# Nanobody substitutions against a Glossina phosphatase

A glutamate near the end of a helix, met by a pair of binder arginines, was the most distinctive residue of the site studied here. The target was the low molecular weight phosphotyrosine protein phosphatase of Glossina, and the binder was a nanobody (VHH). All structures and binding effects were computed, and none should be taken as an experimental finding.

Target sequence: MAKKILMVCSGNGLCSSIAEAVMAEIIEEAGLSYYWEVDSAAVGGWNLNYSSDEGPLSLCTDNGVLFLKRARQMRLEDFERFNYIFGMNKEIVKDLKRMAPLNCKDRIQLLGDYGLAENESIIDGPYNENNNEDLKLVYQKCTIACDAFLTEYAAIVQEMYD

Starting nanobody: QVQLVESGGGLVQPGRSLRLSCAASGYISIALYAAWYRQAPGKQRELVASIKGDGSIEYADSVKGRFTISRDNGKNTVYLQMNSLKPEDTAVYYCNVRRKGYWGQGTQVTVSS

A model of the two together, with the target as the first chain:
Amino acid sequence: MAKKILMVCSGNGLCSSIAEAVMAEIIEEAGLSYYWEVDSAAVGGWNLNYSSDEGPLSLCTDNGVLFLKRARQMRLEDFERFNYIFGMNKEIVKDLKRMAPLNCKDRIQLLGDYGLAENESIIDGPYNENNNEDLKLVYQKCTIACDAFLTEYAAIVQEMYD
Amino acid sequence: QVQLVESGGGLVQPGRSLRLSCAASGYISIALYAAWYRQAPGKQRELVASIKGDGSIEYADSVKGRFTISRDNGKNTVYLQMNSLKPEDTAVYYCNVRRKGYWGQGTQVTVSS
Repeated sequence: MAKKILMVCSGNGLCSSIAEAVMAEIIEEAGLSYYWEVDSAAVGGWNLNYSSDEGPLSLCTDNGVLFLKRARQMRLEDFERFNYIFGMNKEIVKDLKRMAPLNCKDRIQLLGDYGLAENESIIDGPYNENNNEDLKLVYQKCTIACDAFLTEYAAIVQEMYD
Repeated sequence: QVQLVESGGGLVQPGRSLRLSCAASGYISIALYAAWYRQAPGKQRELVASIKGDGSIEYADSVKGRFTISRDNGKNTVYLQMNSLKPEDTAVYYCNVRRKGYWGQGTQVTVSS
């Protein structure tokens, strides 16, 4: 049975879509696509409509080009549909826990709690979406966090089947 | 601050064995994906063996039955046991963790009489 991951950012929906793309890459590379599904969303939807049509279309990484998209608006149904809900900063985590049904609050975590030092655990901080270096830092933080999460969880799953 | 350190290469006679090791450090784990590639002089780098997070293993046809990839997640280390070595196995062997650019410096394996 596949587990479902939702990445959630603020404002423009770009940060969580980068996290989704990174997690999907790692899942595919690890041969774990049967076990995991990932999606992205944003909260604070009024700001999504001010994004330029000319927002970033791609991000050049060390291993190729990542094509960028903007995440959809978060829906209340998402709290029950997803087993893991990752906020990209602490304010988003607080807002999600405030919005969530009582039985779903324990699914909500800060993505940056995995693999990143505490002083670098905020992935959706101030950044210039038109600056490739700022987006590369978001990508790098997502890579560290997603790798750490899946490594921890993969060890648990393998132990269950042994 | 990812480091991949290969060891275990050397000069050996045909028919003998070598065991390569690759220890990974920093934030990257070998538990999700690890591979060995090799590159002979004048040739392109080719996959030798890979092991994925789901436990699936792939070998190049030329080494199947002779080489075995394995890992120790506790030591964050991946291994390549190379048995029945042939002169055509002569190459620099590279450890790869994540296909997205984490490579070791390589270790030379030379098989000659």

Residues were numbered sequentially along each chain, without an antibody numbering scheme. Initially, R98 and R99 of CDR3 formed salt bridges with that glutamate, target E29. CDR2 hydrogen-bonded to the backbone of target A30, while CDR1 lay against the helix bearing target I144, D147 and T151.

## Step 1: L32F/R98E

Incorporating L32F/R98E was predicted to reduce affinity sharply. Binder L32 in CDR1 had nestled against target A30, D147 and L150, and R98 had touched target I26 and paired with E29. The variant could not be placed reliably. Added bulk and a reversed charge facing an acidic surface were both plausible causes.

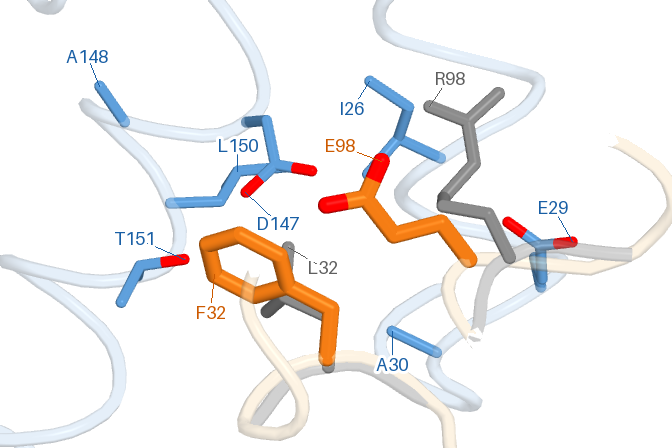
L32F/R98E overlaid on the earlier pose near target I26, E29, A30 and L150, with old side chains gray, new ones orange and target residues blue. The close-ups each come from a single predicted structure, whose polar contacts are dashed; a bond that most other predictions lack is treated as absent in the text.

## Step 2: S29G/Y33W/G53T/K100L

With S29G/Y33W/G53T/K100L installed, the nanobody was modelled as a far inferior binder. Previously, S29 had touched target T151, G53 had bonded to the A30 backbone, Y33 had grazed E29, and K100 had grazed E29 and N63. No dependable pose emerged to assign blame, although losing a lysine near acidic residues may have contributed.

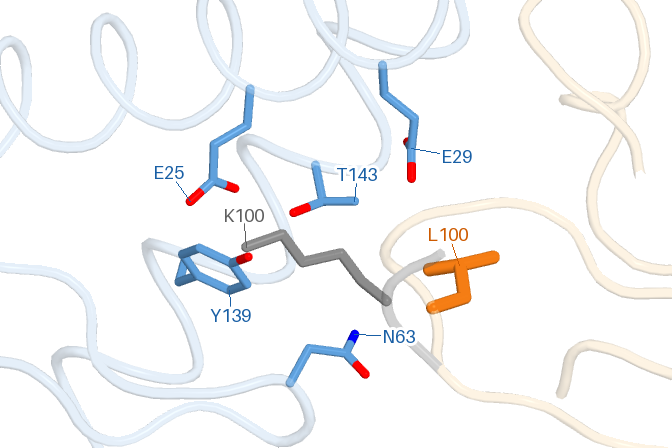
K100L overlaid on the earlier pose near target E25, E29 and N63.

## Step 3: I28F/K52R

Carrying I28F/K52R, the predicted complex appeared more stable than the start. In CDR1, I28 had only brushed target D147, whereas F28 covered T143, I144 and D147. In CDR2, R52 kept the lysine's contact with target A30 and added hydrogen bonds to the E28 and E29 backbone, as suits a guanidinium group at a helix end. Either could have helped, and both were carried forward.

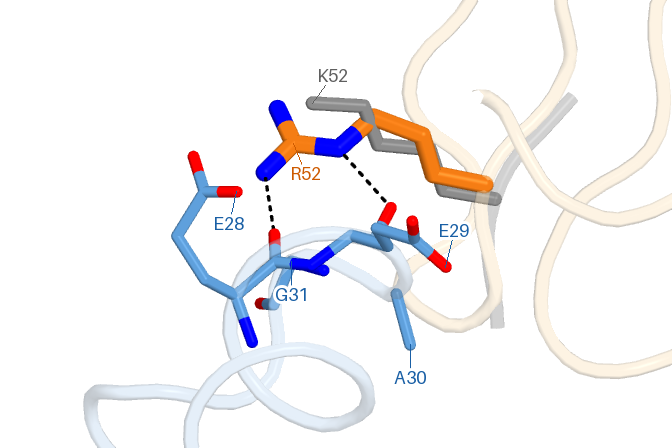
K52R beside target E28, E29, A30 and G31.

## Step 4: F28Y/L32F

With F28Y/L32F, modelled binding was severely compromised relative to the step 3 design, and the pose was uncertain. The substitutions added a hydroxyl to the ring lying on target T143, I144 and D147, and enlarged the leucine beside A30 and L150. L32F had also featured in step 1, suggesting crowding without proving it.

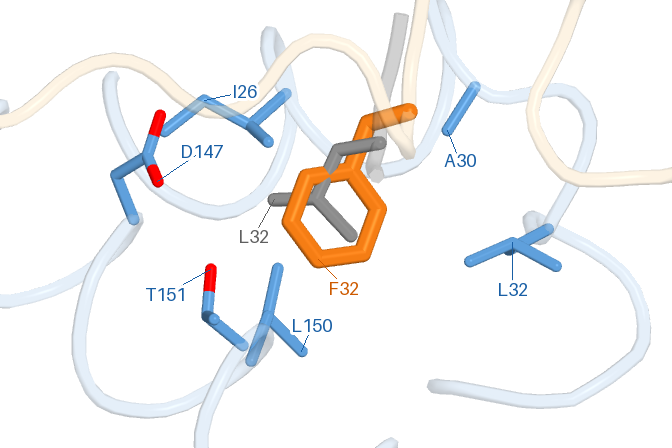
L32F near target A30, D147 and L150.

## Step 5: L32M/R52T

Relative to the best design so far, L32M/R52T gave a much poorer predicted binder, with no trustworthy pose. Methionine stayed hydrophobic but lacked the branched shape that had fitted between target A30 and L150. Threonine was probably too short to reproduce the bonds from R52 to the target backbone.

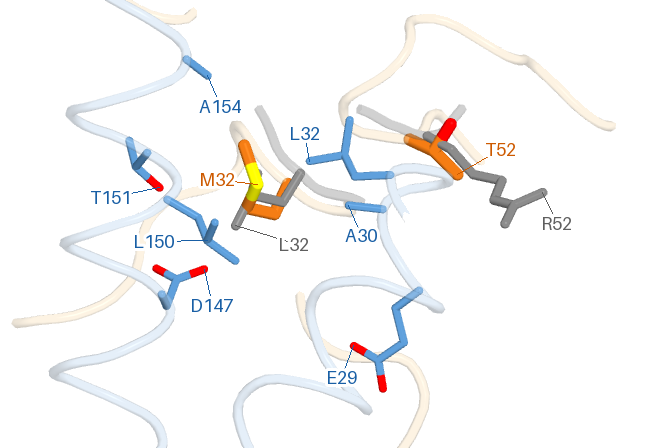
L32M/R52T near target E29, A30 and L150.

## Step 6: L32Q/D54L

Incorporating L32Q/D54L lowered predicted affinity greatly and left the binding position unresolved. Glutamine brought a polar amide to the largely nonpolar contact with target A30 and L150. D54 had bonded to target A30 through its backbone and rested against G31, so leucine might have disturbed the CDR2 turn.

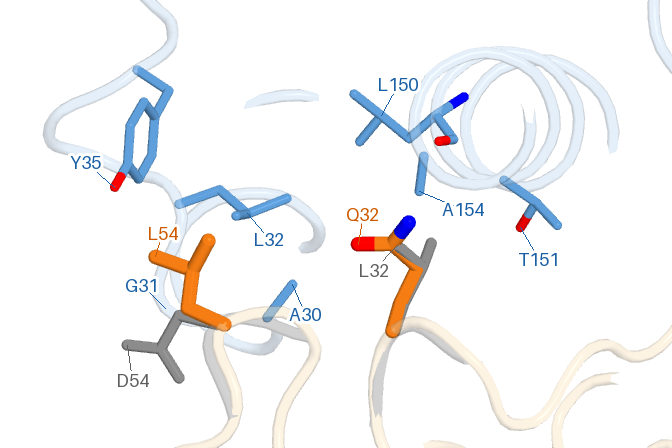
L32Q/D54L overlaid on the earlier pose near target A30, G31 and L150.

## Step 7: L32H/R52S/R98L/R99K

With L32H/R52S/R98L/R99K installed, the model indicated a far weaker binder and offered no reliable pose. In the step 3 design, R98 had formed salt bridges with target E25 and E29, and R99 with E28. Removing the charges at binder positions 52 and 98 probably weakened this acidic site's attraction, but binder L32 was lost too, confounding the explanation.

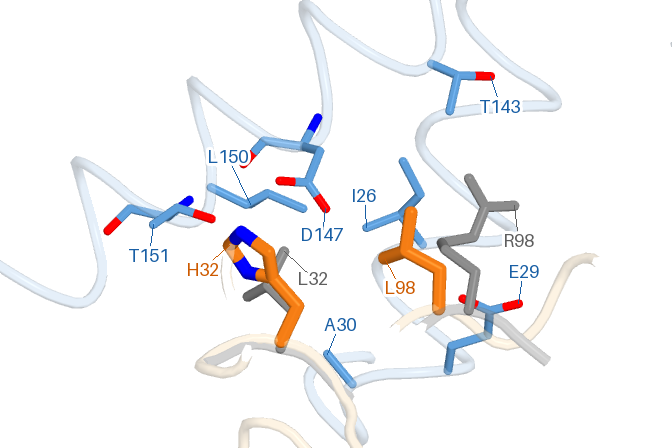
L32H/R98L overlaid on the earlier pose near target I26, E29, A30 and L150.

## Step 8: Y27F

Carrying Y27F, the computed complex appeared about as stable as the best design so far. Both CDR1 rings leaned on target I144, implying that the hydroxyl contributed little. The substitution was not retained.

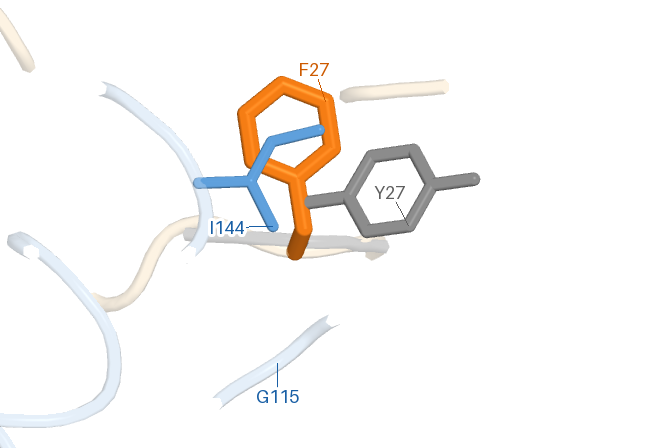
Y27F near target G115 and I144.

## Step 9: G101S/Y102F

With G101S/Y102F in CDR3, predicted binding was compromised. S101 gained a hydrogen bond to target N63, which glycine had merely skimmed, while F102 lost the tyrosine's faint contact with T143. These contacts did not readily explain the decline.

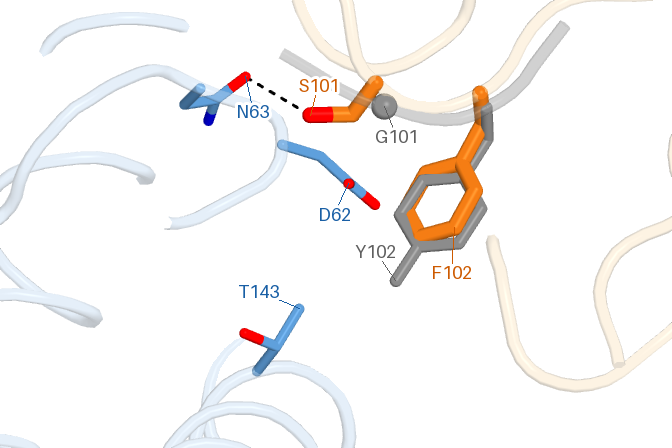
G101S/Y102F near target D62, N63 and T143.

## Step 10: Y33R/K100R

Relative to the step 3 design, Y33R/K100R made the nanobody a better predicted binder. R33 in CDR1 settled against target E29, which tyrosine had hardly reached. R100 preserved the lysine's salt bridge to target E25 and backbone bond to N63, adding contact with L66 and a bond to the V65 backbone. Binder R99 also gained a salt bridge to E29. Long cationic side chains apparently suited this region, and the pair was kept.

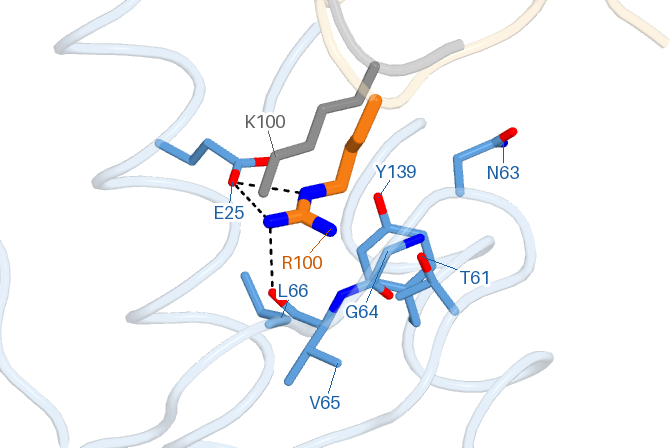
K100R near target E25, N63, V65 and L66.

## Step 11: Y27W/R100K

Incorporating Y27W/R100K reduced predicted affinity. W27 reached only target I144, as tyrosine had. K100 kept the E25 salt bridge but lost the contact with target L66 and the hydrogen bonds to N63 and V65, while R99 lost its salt bridge and backbone bond to E29. A loosened CDR3 without compensation from CDR1 was a likely explanation.

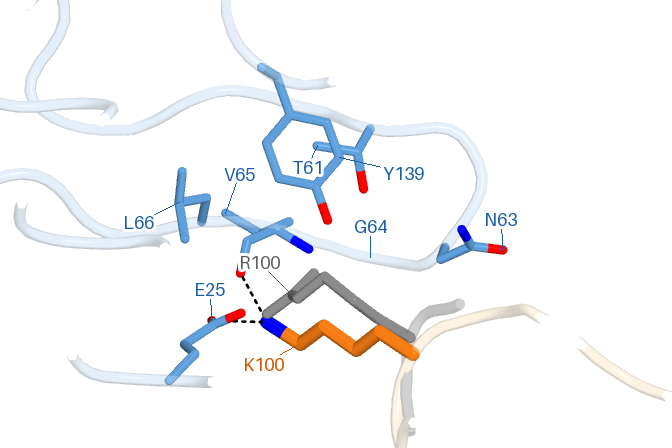
R100K near target E25, N63, V65 and L66.

## Step 12: Y27W/F28I/R99K/R100K

With Y27W/F28I/R99K/R100K installed, the nanobody was predicted to be superior to the step 10 design. W27 now spread across target T143, I144 and D147, the patch formerly covered by F28, while I28 only brushed D147. K99 kept a backbone bond to target E29 but gave up the arginine's salt bridges, and K100 held E25 and the V65 backbone.

Because Y27W/R100K had fared worse alone, the difference lay with F28I, R99K or both. The smaller isoleucine may have made room for tryptophan. All four substitutions were carried forward.

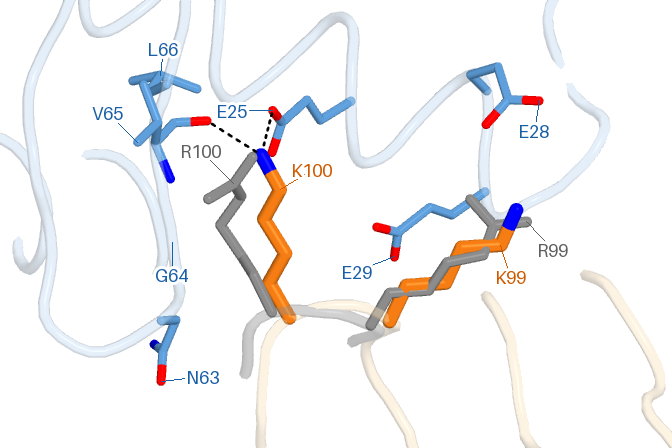
R99K/R100K near target E25, E28, E29 and V65.

## Step 13: S29H

Carrying S29H, the modelled complex appeared more stable than the best design so far. Serine had touched only target T151, whereas histidine also lay against D147 and hydrogen-bonded to it through both side chain and backbone. Elsewhere, K99 gained a salt bridge to target E28 and K100 lost some packing with E25. The benefit belonged to this single substitution, probably through the longer reach of its polar ring, and H29 was retained.

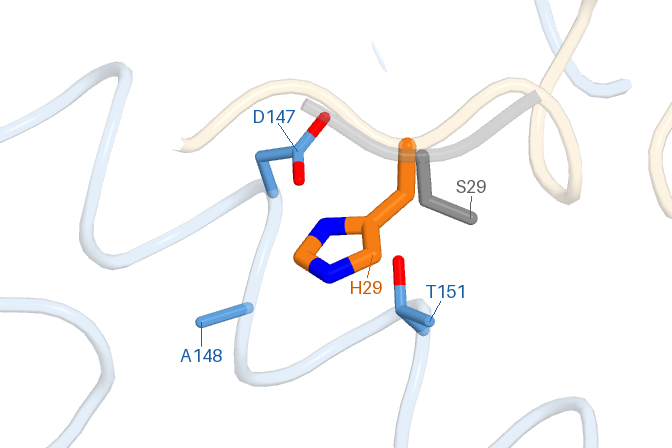
S29H beside target D147, A148 and T151.

## Step 14: R33Y/D54N/R98E/G101P

With R33Y/D54N/R98E/G101P, computed binding was badly compromised. E98 forfeited the salt bridges to target E25 and E29 and sat near the like-charged D147, while Y33 retreated to a marginal contact with E29. H29 lost its backbone bond to D147, and K99 its bridge to E28. New contacts from N54 to the target G31 backbone and from P101 to D62 did not compensate. Charge reversal was the likeliest cause, though it was never tested alone.

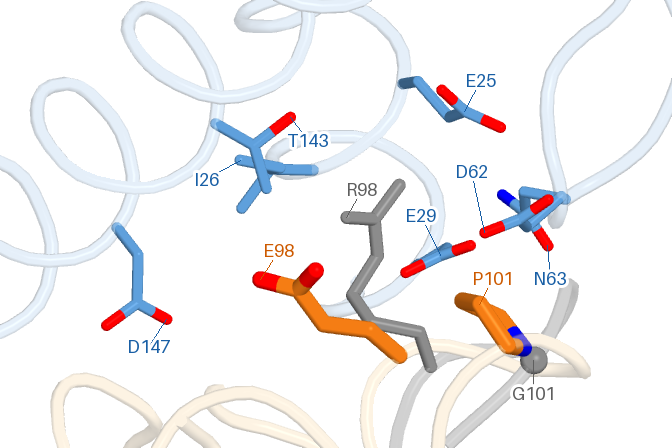
R98E/G101P near target E25, E29, D62 and D147.

## Step 15: I28M/G53Q

Relative to the step 13 design, I28M/G53Q produced a poorer predicted binder. M28 lost the isoleucine's light contact with target D147. Q53 kept the backbone bond to A30 and reached target L32 and A154, but H29 lost its backbone bond to D147. A small displacement of CDR1 may have outweighed the added packing.

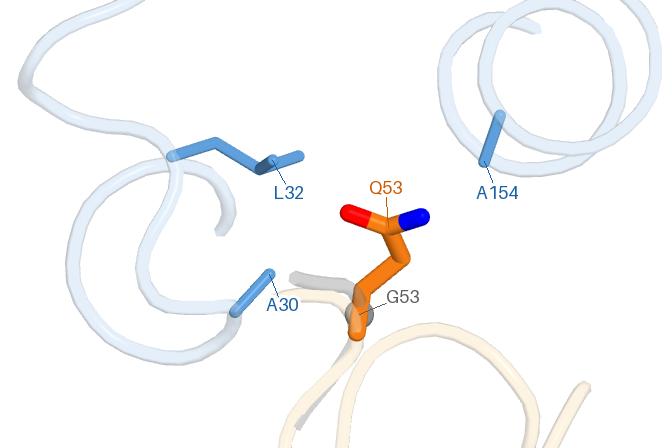
G53Q near target A30, L32 and A154.

## What the predictions favored

The step 13 design was the best overall. It differed from the start by Y27W/S29H/Y33R/K52R/R99K and was predicted to bind far better, with a confidently modelled interface.

Final nanobody: QVQLVESGGGLVQPGRSLRLSCAASGWIHIALRAAWYRQAPGKQRELVASIRGDGSIEYADSVKGRFTISRDNGKNTVYLQMNSLKPEDTAVYYCNVRKKGYWGQGTQVTVSS

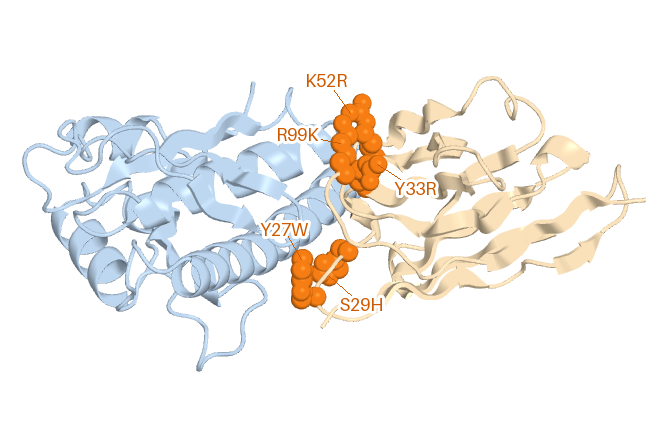
The final complex, with the target pale blue, the binder pale orange and side chains differing from the start as orange spheres.

The predictions favored positive charge facing target E25, E28 and E29, supplied by binder R98, K99 and K100, with R33 alongside and R52 near A30 and G31. On the other helix, they favored an aromatic ring over target T143, I144 and D147, from either F28 or W27 paired with I28, and a hydrogen-bonding histidine at binder position 29.

Between these regions, the preferred designs kept binder L32 against target A30 and L150, and the G53 and D54 backbone against A30. Every variant replacing binder L32, G53 or R98 fared worse, although always with other substitutions present. The predictions therefore argued against reshaping these positions, and particularly against placing an acidic side chain at binder position 98.